Side-chain replacements in a nanobody modelled against a PemK/MazF family toxin

The starting design was a nanobody of 113 residues that the calculation could not seat in any reliable position on its target, a type II toxin-antitoxin system PemK/MazF family toxin from Bacteria candidate phyla. All structures and binding effects here are model predictions, and experiments might show otherwise.

Target sequence: MYEFGSIVLVPFPFTDLSSEKLRPAVIISSDSLKQDDIIVCFMTSKINRKAPNRMTLEKNKSTGLKTQSDVRFDKIATLSKKIILGELGKVDAELLNKNKRKFFGVFGFR

Starting nanobody: QVQLQESGGGLVQAGGSLRLSCAASGNISPNDVFGWYRQAPGKEREFVAAINSRGITAYADSVKGRFTISRDNAKNTVYLQMNSLKPEDTAVYYCASYLREYWGQGTQVTVSS

The predicted pose of the binder on its target:
């Protein structure tokens, strides 16, 4: 069951390098949409604490991450649930909500 | 623990085909994702293909349309069908378990021109 805050393993949909990787991504779309599609933010192991649109997650049993990783709120995609290779873990919904301005700040809405 | 054993590598002419097998044994997680990686001499190991327990697949762009990953859950075996092989596909191919972080010993694939 893929819900808001689920960390899922997906194929890398964008490559700026020659190599492709499986990447973790956090589901940010609402469970209430009840569609085959989800909206995710991709994650990277290349930590940048100075970047304004990032949230750092630790390696632990809850997240299922292999290494400390940043959620890239500026790396958004709509994906079919059918391409999800598996669920690694979850982000605490309270923690995501504490960082919601980092996501909203990516957009120009008033 | 999980053990992964690759087989099926060898020498093949360009345009030819090979089928790699990866036999998994031990305490296999039903939710694990299995995949194939390859490493050519002097290069970094790269992702080739992955498959989950429900048959959902992912491929590197360089092999999409030529390679097919499949899985036989009854035999705990993962396959990589490699068609239209090119010299740049020459590498040691490794089977891997993503969640358990196990790797096989590798099988050599050599594609001659």
């Amino acid at each position: 069951m893929y819900e808001f805050g689920s960390i899922v393993l997906v194929p890398f949909p964008f490559t700026d390098l020659s190599s492709e990787k499986l990447r973790p991504a956090v589901i940010i779309s609402s469970d209430s949409l009840k569609q085959d599609d989800i909206i995710v933010c991709f994650m990277t192991s290349k930590i940048n604490r100075k970047a304004p649109n990032r949230m750092t997650l630790e390696k632990n049993k809850s997240t299922g991450l292999k290494t400390q990783s940043d959620v890239r709120f500026d790396k958004i995609a709509t994906l079919s649930k059918k391409i999800i290779l598996g669920e690694l873990g979850k982000v605490d919904a309270e923690l995501l909500n504490k960082n919601k301005r980092k996501f909203f700040g990516v957009f120009g809405f008033r | 623990q999980v053990q992964l054993q690759e087989s099926g590598g060898g020498l093949v002419q360009a345009g030819g085909s090979l089928r790699l097998s990866c036999a998994a044994s031990g305490n296999i997680s039903p939710n694990d994702v299995f995949g194939w990686y390859r490493q050519a001499p002097g290069k970094e190991r790269e992702f080739v293909a992955a498959i989950n327990s429900r048959g959902i697949t992912a491929y590197a762009d360089s092999v999409k349309g030529r390679f097919t990953i499949s899985r036989d859950n009854a035999k705990n075996t993962v396959y990589l069908q490699m068609n239209s092989l090119k010299p740049e596909d020459t590498a040691v191919y490794y089977c891997a378990s993503y969640l358990r972080e196990y790797w096989g010993q590798g099988t050599q694939v050599t594609v001659s021109s």

Residues are numbered sequentially along each chain, without an antibody numbering scheme. A script chose the replacements, all in the nanobody, and each variant was built on and compared with the incumbent, the best design up to that point.

The first variant, I56K in CDR2, was disfavored by the calculation. It exchanged a branched hydrocarbon side chain for a long, positively charged one. Neither design had a dependable placement, so the loss could not be traced to a contact.

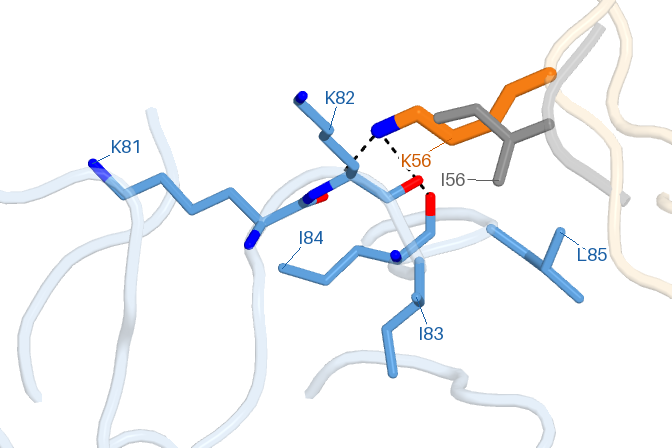
I56K near target Lys81 to Leu85, with the old side chain in gray, the new one in orange and target residues in blue, as in all the close-ups. Dashes in these pictures mark polar contacts in a single prediction; the text follows the consensus of the predictions, so the two can differ.

Combining I56L and T57N in CDR2 with L99W in CDR3 left predicted affinity about level. The binding geometry remained unresolved, and the three replacements could have been individually neutral or mutually offsetting. None was kept.

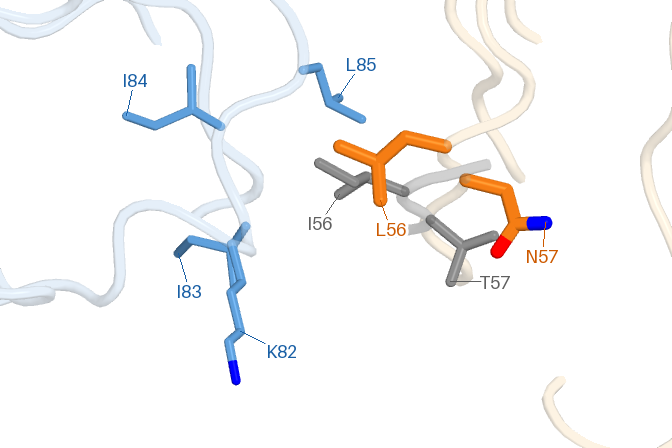
I56L and T57N beside target Lys82, Ile83, Ile84 and Leu85.

Predicted affinity fell with A50I in CDR2. Isoleucine needs considerably more room than alanine, but without a trustworthy complex there was no telling whether crowding was responsible.

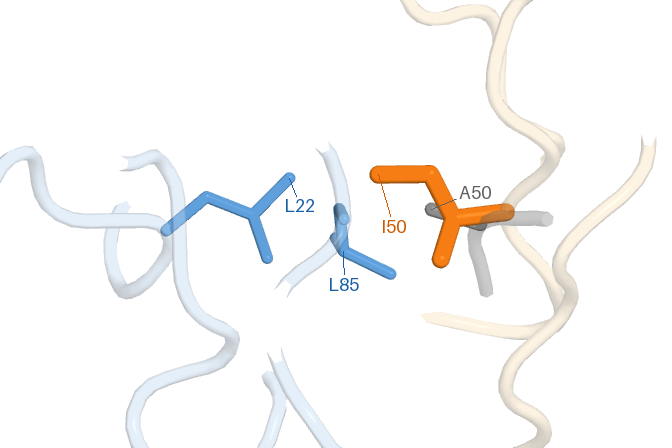
A50I with target Leu22 and Leu85.

The calculation disfavored Y98R in CDR3. An aromatic ring gave way to a flexible, charged side chain, and the nanobody still had no settled position from which to explain the result.

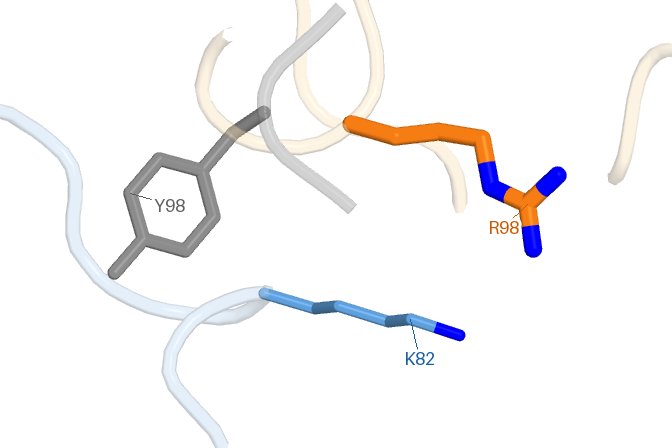
Y98R near target Lys82, with the old binder superimposed on the new pose.

Pairing I56L with Y98R also lowered predicted affinity. Leucine at 56 did not rescue the arginine-bearing design, whose placement stayed uncertain, and the starting sequence remained the incumbent.

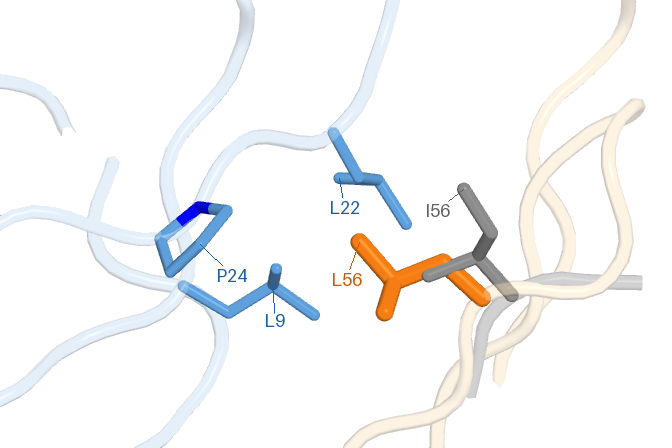
I56L with target Leu9, Leu22 and Pro24, the old binder overlaid on the new pose.

V33I in CDR1 together with I56L was favored by the calculation, and this variant became the incumbent. The nanobody now took up a defined position. Its Ile33 lay against the target's strand residues Leu9 and Leu85, while its Leu56 met Leu85 and the helical residues Lys82 and Ile83. Both side chains are nonpolar and plausibly helped shield this largely hydrophobic surface from water, although neither replacement had been tested alone.

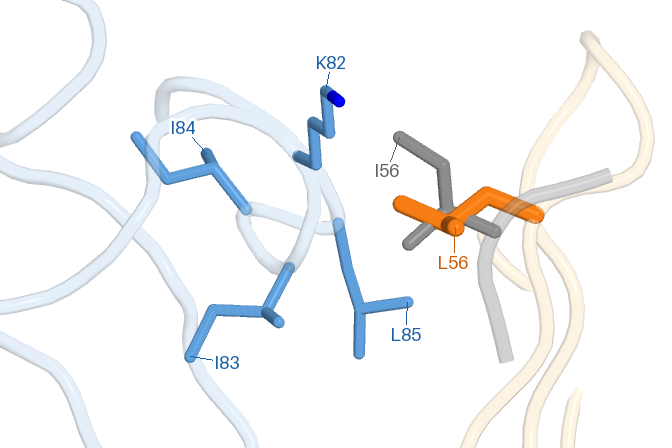
I56L against target Lys82, Ile83, Ile84 and Leu85.

E101G in CDR3 made little difference to predicted affinity and was not retained. The nanobody's Glu101 had rested against Lys66 in a target loop, whereas glycine made no persistent contact. Despite the opposite charges, that pairing appeared to contribute little.

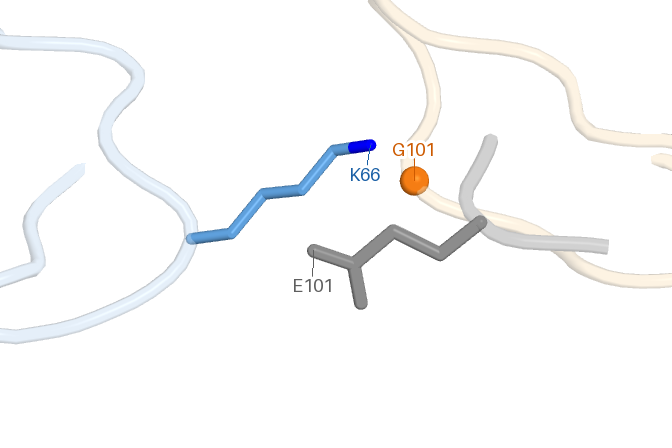
E101G beside target Lys66.

Predicted affinity fell steeply with L56G, Y59F and Y98D. In the incumbent, Leu56 had covered target Lys82, Ile83 and Leu85, Tyr98 had touched Leu9, Lys66 and Leu88, and Tyr59 in CDR2 had no regular partner. The variant could no longer be placed reliably. Removing the leucine side chain and bringing a carboxylate near target leucines were both plausible causes, but they could not be separated.

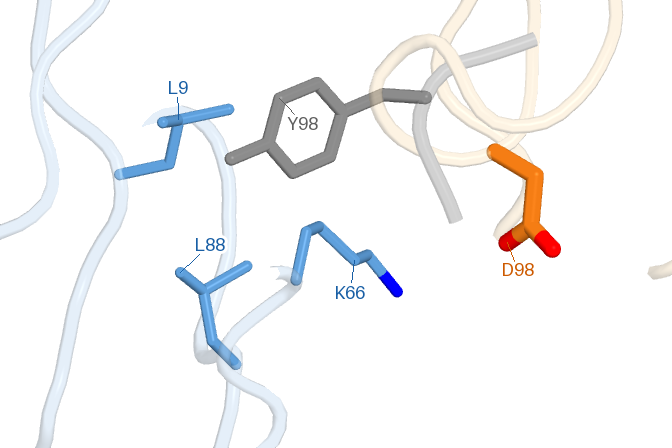
Y98D with target Leu9, Lys66 and Leu88, the variant superimposed on the earlier design's pose.

N52W in CDR2 was strongly disfavored by the calculation. The nanobody's Asn52 had lain against target Leu85 and formed a hydrogen bond to its backbone, and with tryptophan the defined arrangement disappeared. This single replacement suggested that the site needed a compact polar group, whose geometry a bulky indole could not reproduce.

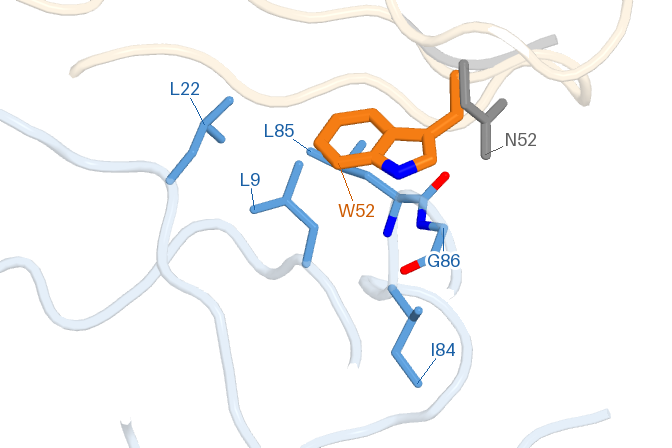
N52W among target Leu9, Leu22 and Ile84 to Gly86, with the variant laid over the earlier design's pose.

With A58F in CDR2 and Y98L, predicted affinity was essentially unchanged. Ala58 had touched target Pro11 and Leu85, while phenylalanine reached Pro11, Glu20 and Leu22. Leu98 kept the contact with target Leu9 but gave up those with Lys66 and Leu88, and the neighboring nanobody residue Leu99 picked up Leu88. The contacts were redistributed without net benefit, so the incumbent stood.

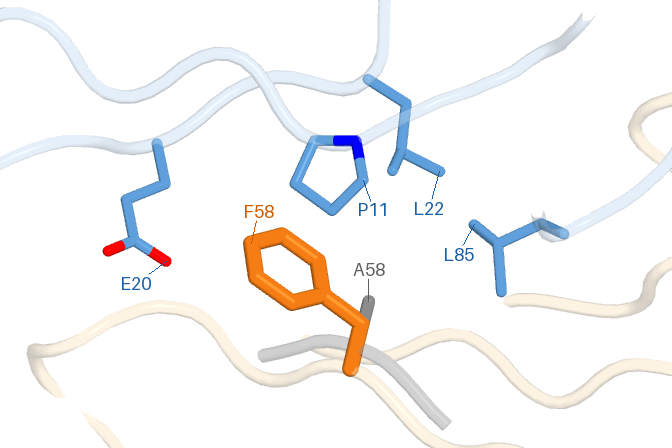
A58F with target Pro11, Glu20, Leu22 and Leu85.

The combination of I33P and Y98W brought a large fall in predicted affinity. Ile33 and Tyr98 had both bordered target Leu9, and the variant lost its clear placement. Proline may have distorted CDR1, or tryptophan may have been too large for the space at 98.

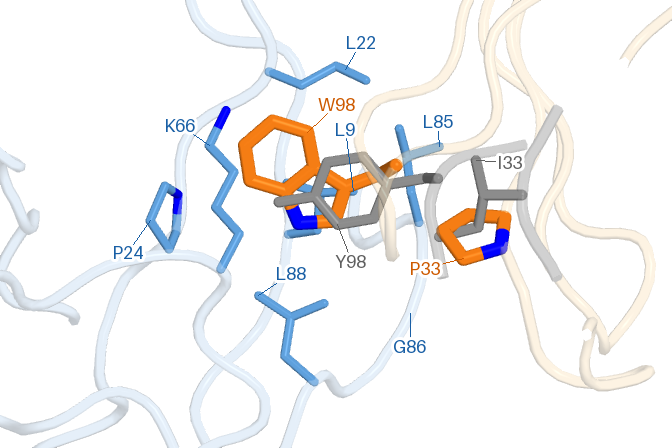
Y98W and I33P near target residues including Leu9, Lys66, Leu85 and Leu88.

The calculation heavily disfavored N52L with E101Q, for which it found no dependable complex. Leucine is close to asparagine in size, but its side chain cannot form the hydrogen bond to the target's Leu85 backbone. Since Glu101 had already proved dispensable, position 52 was the likelier source of the loss.

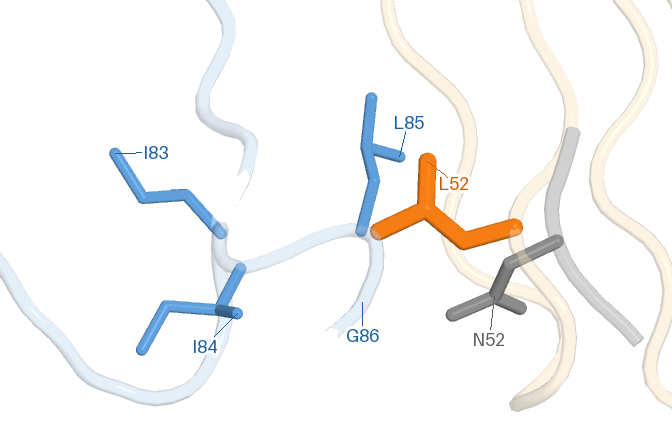
N52L beside target Ile83 to Gly86, the variant overlaid on the earlier design's pose.

Predicted affinity dropped sharply when I33R, L56Y and E101R were made together, and the binding mode became indeterminate. In the earlier geometry, Arg33 would have put a charge against target Leu9 and Leu85, Tyr56 a broad ring against the helix, and Arg101 a like charge beside Lys66. Any of these might have contributed.

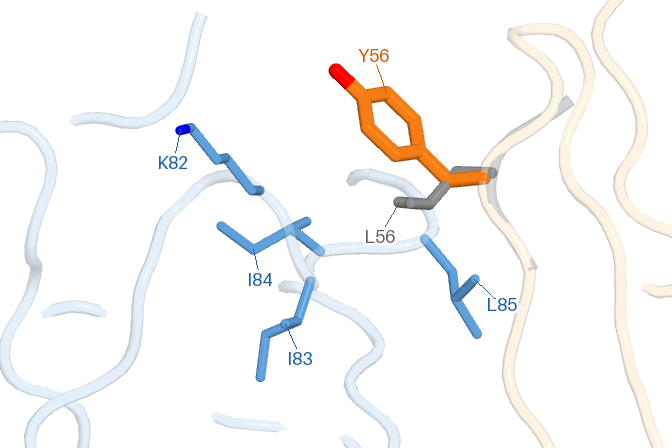
L56Y with target Lys82 to Leu85, the variant superimposed on the earlier design's pose.

The variant carrying I33V, A58F and Y98L raised predicted affinity and replaced the incumbent. The restored Val33 still met target Leu9 and Leu85, Phe58 lay against Pro11, Lys21 and Leu22, and Leu98 touched Leu9. The nanobody's Leu99 gained contacts with target Leu9, Gly86 and Glu87. Because A58F and Y98L had been neutral alongside Ile33, the return to valine made the difference in this background. Its smaller size may have let CDR3 settle closer to the target strands.

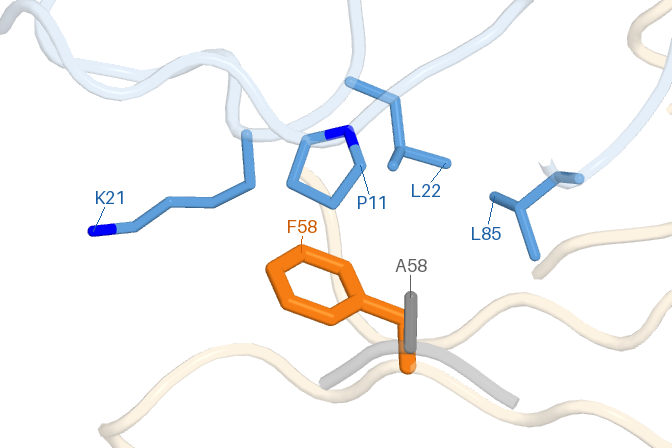
A58F with target Pro11, Lys21, Leu22 and Leu85.

N52F with F58W was disfavored by a wide margin in the calculation, leaving no reliable placement. Phenylalanine at 52 removed the amide that had bonded to the target's Leu85 backbone, and tryptophan enlarged the ring facing Pro11, Lys21 and Leu22. The earlier results at 52 offered a sufficient explanation, so the effect of Trp58 remained unknown.

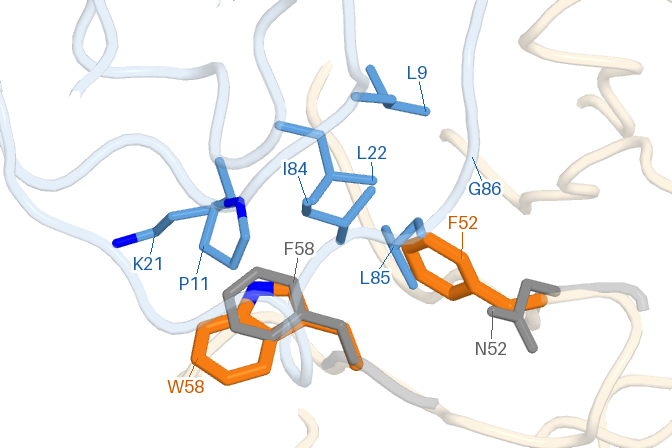
N52F and F58W near target Pro11, Lys21, Leu22 and Leu85, with the variant laid over the earlier design's pose.

Predicted affinity likewise fell far with N52F and L99W. Leu99 had fitted along target Leu9 and Gly86 to Leu88, and the variant had no well-defined position. Tryptophan might have crowded that surface, but its effect was confounded with the loss of Asn52.

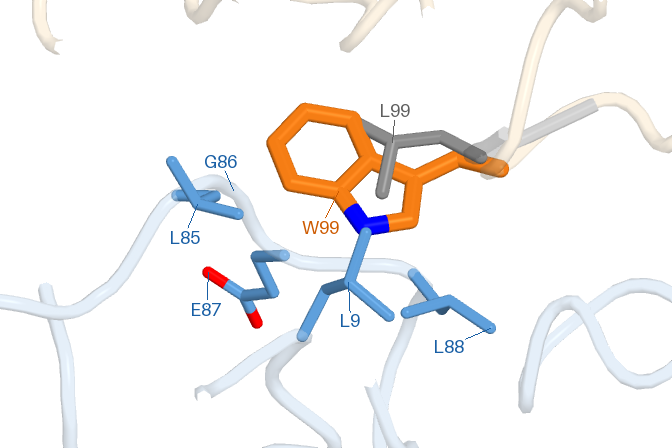
L99W with target Leu9 and Leu85 to Leu88, the variant overlaid on the earlier design's pose.

On its own, L56W caused a large decline in predicted affinity. Leu56 had nestled against target Ile83 and Leu85, and the tryptophan variant could not be docked with confidence. Hydrophobicity alone was apparently insufficient here, and the site seemed to require a side chain of leucine's size and shape.

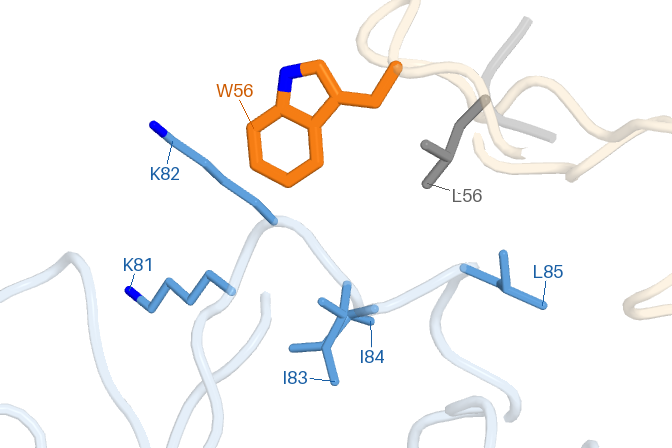
L56W beside target Lys81 to Leu85.

The calculation strongly disfavored N52I with L56N, and the defined complex was lost. The pair reversed the polarity of two positions around target Leu85, putting hydrocarbon where the backbone hydrogen bond had been and an amide against the nonpolar side chains of Ile83 and Leu85. Either mismatch could have been costly.

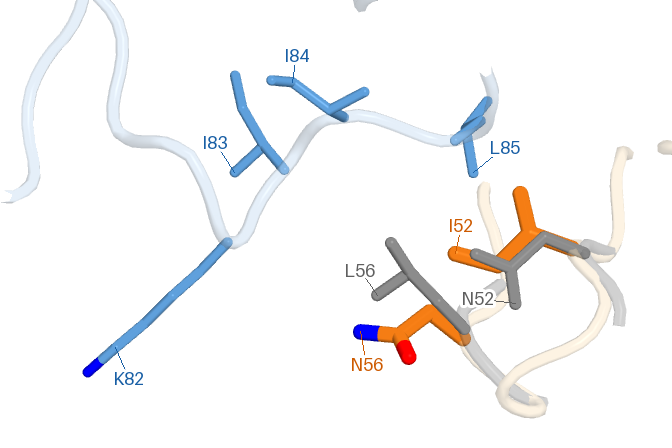
N52I and L56N with target Lys82 to Leu85, the variant superimposed on the earlier design's pose.

E101G, made this time in the Val33, Phe58 and Leu98 background, was favored by the calculation and carried forward. Glu101 had leaned on target Lys66, which glycine only grazed. The contacts did not explain the gain, although added flexibility in CDR3 was one possibility. The same replacement had earlier been neutral, so its value appeared to depend on the surrounding residues.

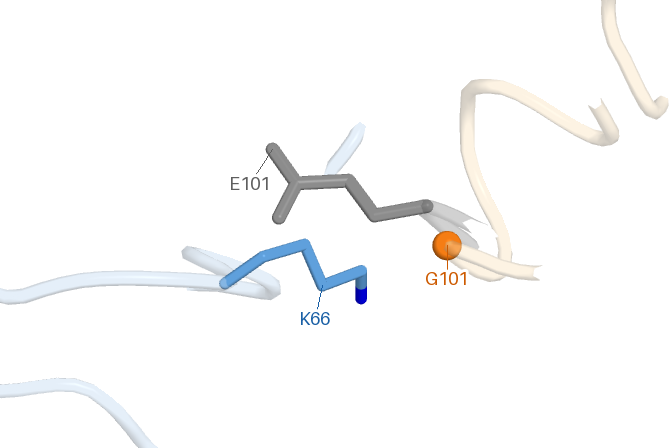
E101G next to target Lys66.

This last incumbent was the best design overall. It differed from the start by I56L, A58F, Y98L and E101G, and its predicted affinity was far higher, although the modelled interface was only moderately confident.

Final nanobody: QVQLQESGGGLVQAGGSLRLSCAASGNISPNDVFGWYRQAPGKEREFVAAINSRGLTFYADSVKGRFTISRDNAKNTVYLQMNSLKPEDTAVYYCASLLRGYWGQGTQVTVSS

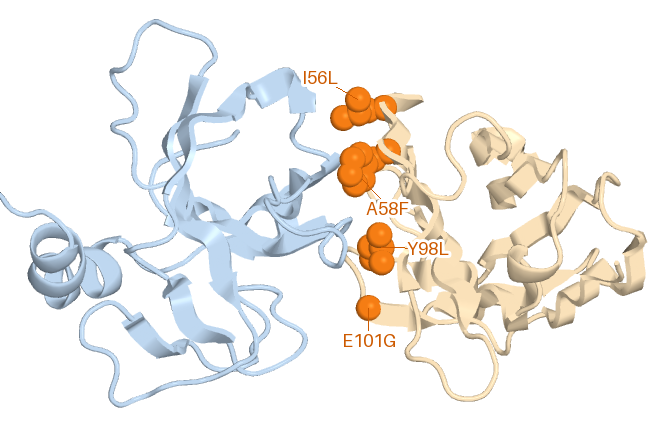
The whole final complex, with the target in pale blue, the binder in pale orange and side chains that differ from the start as orange spheres.

Taken together, the predictions favored a binder that covered the target's hydrophobic strand surface with closely fitted nonpolar side chains. Val33 met target Leu9 and Leu85, Leu56 met Ile83 and Leu85, and Phe58 lay over Pro11 and Leu22, the latter also touched by framework Phe47. Leu98 and Leu99 converged on target Leu9, with Leu99 extending along Gly86 to Leu88 and hydrogen bonding through its backbone to Lys66. At the edge, framework Asp61 made a backbone hydrogen bond with target Glu20 despite the proximity of their like charges, an arrangement no variant tested.

The clearest preference was for asparagine at 52, bonded to the target's Leu85 backbone, since every variant that replaced it fared far worse in the calculation. The predictions further favored leucine at 56 and, in the company of Phe58 and Leu98, valine at 33 and glycine at 101. They argued against aromatic or aliphatic replacements at 52, tryptophan at 56 and, less firmly, charged side chains at 33, 56 or 98, where the final design presented hydrocarbon to the target.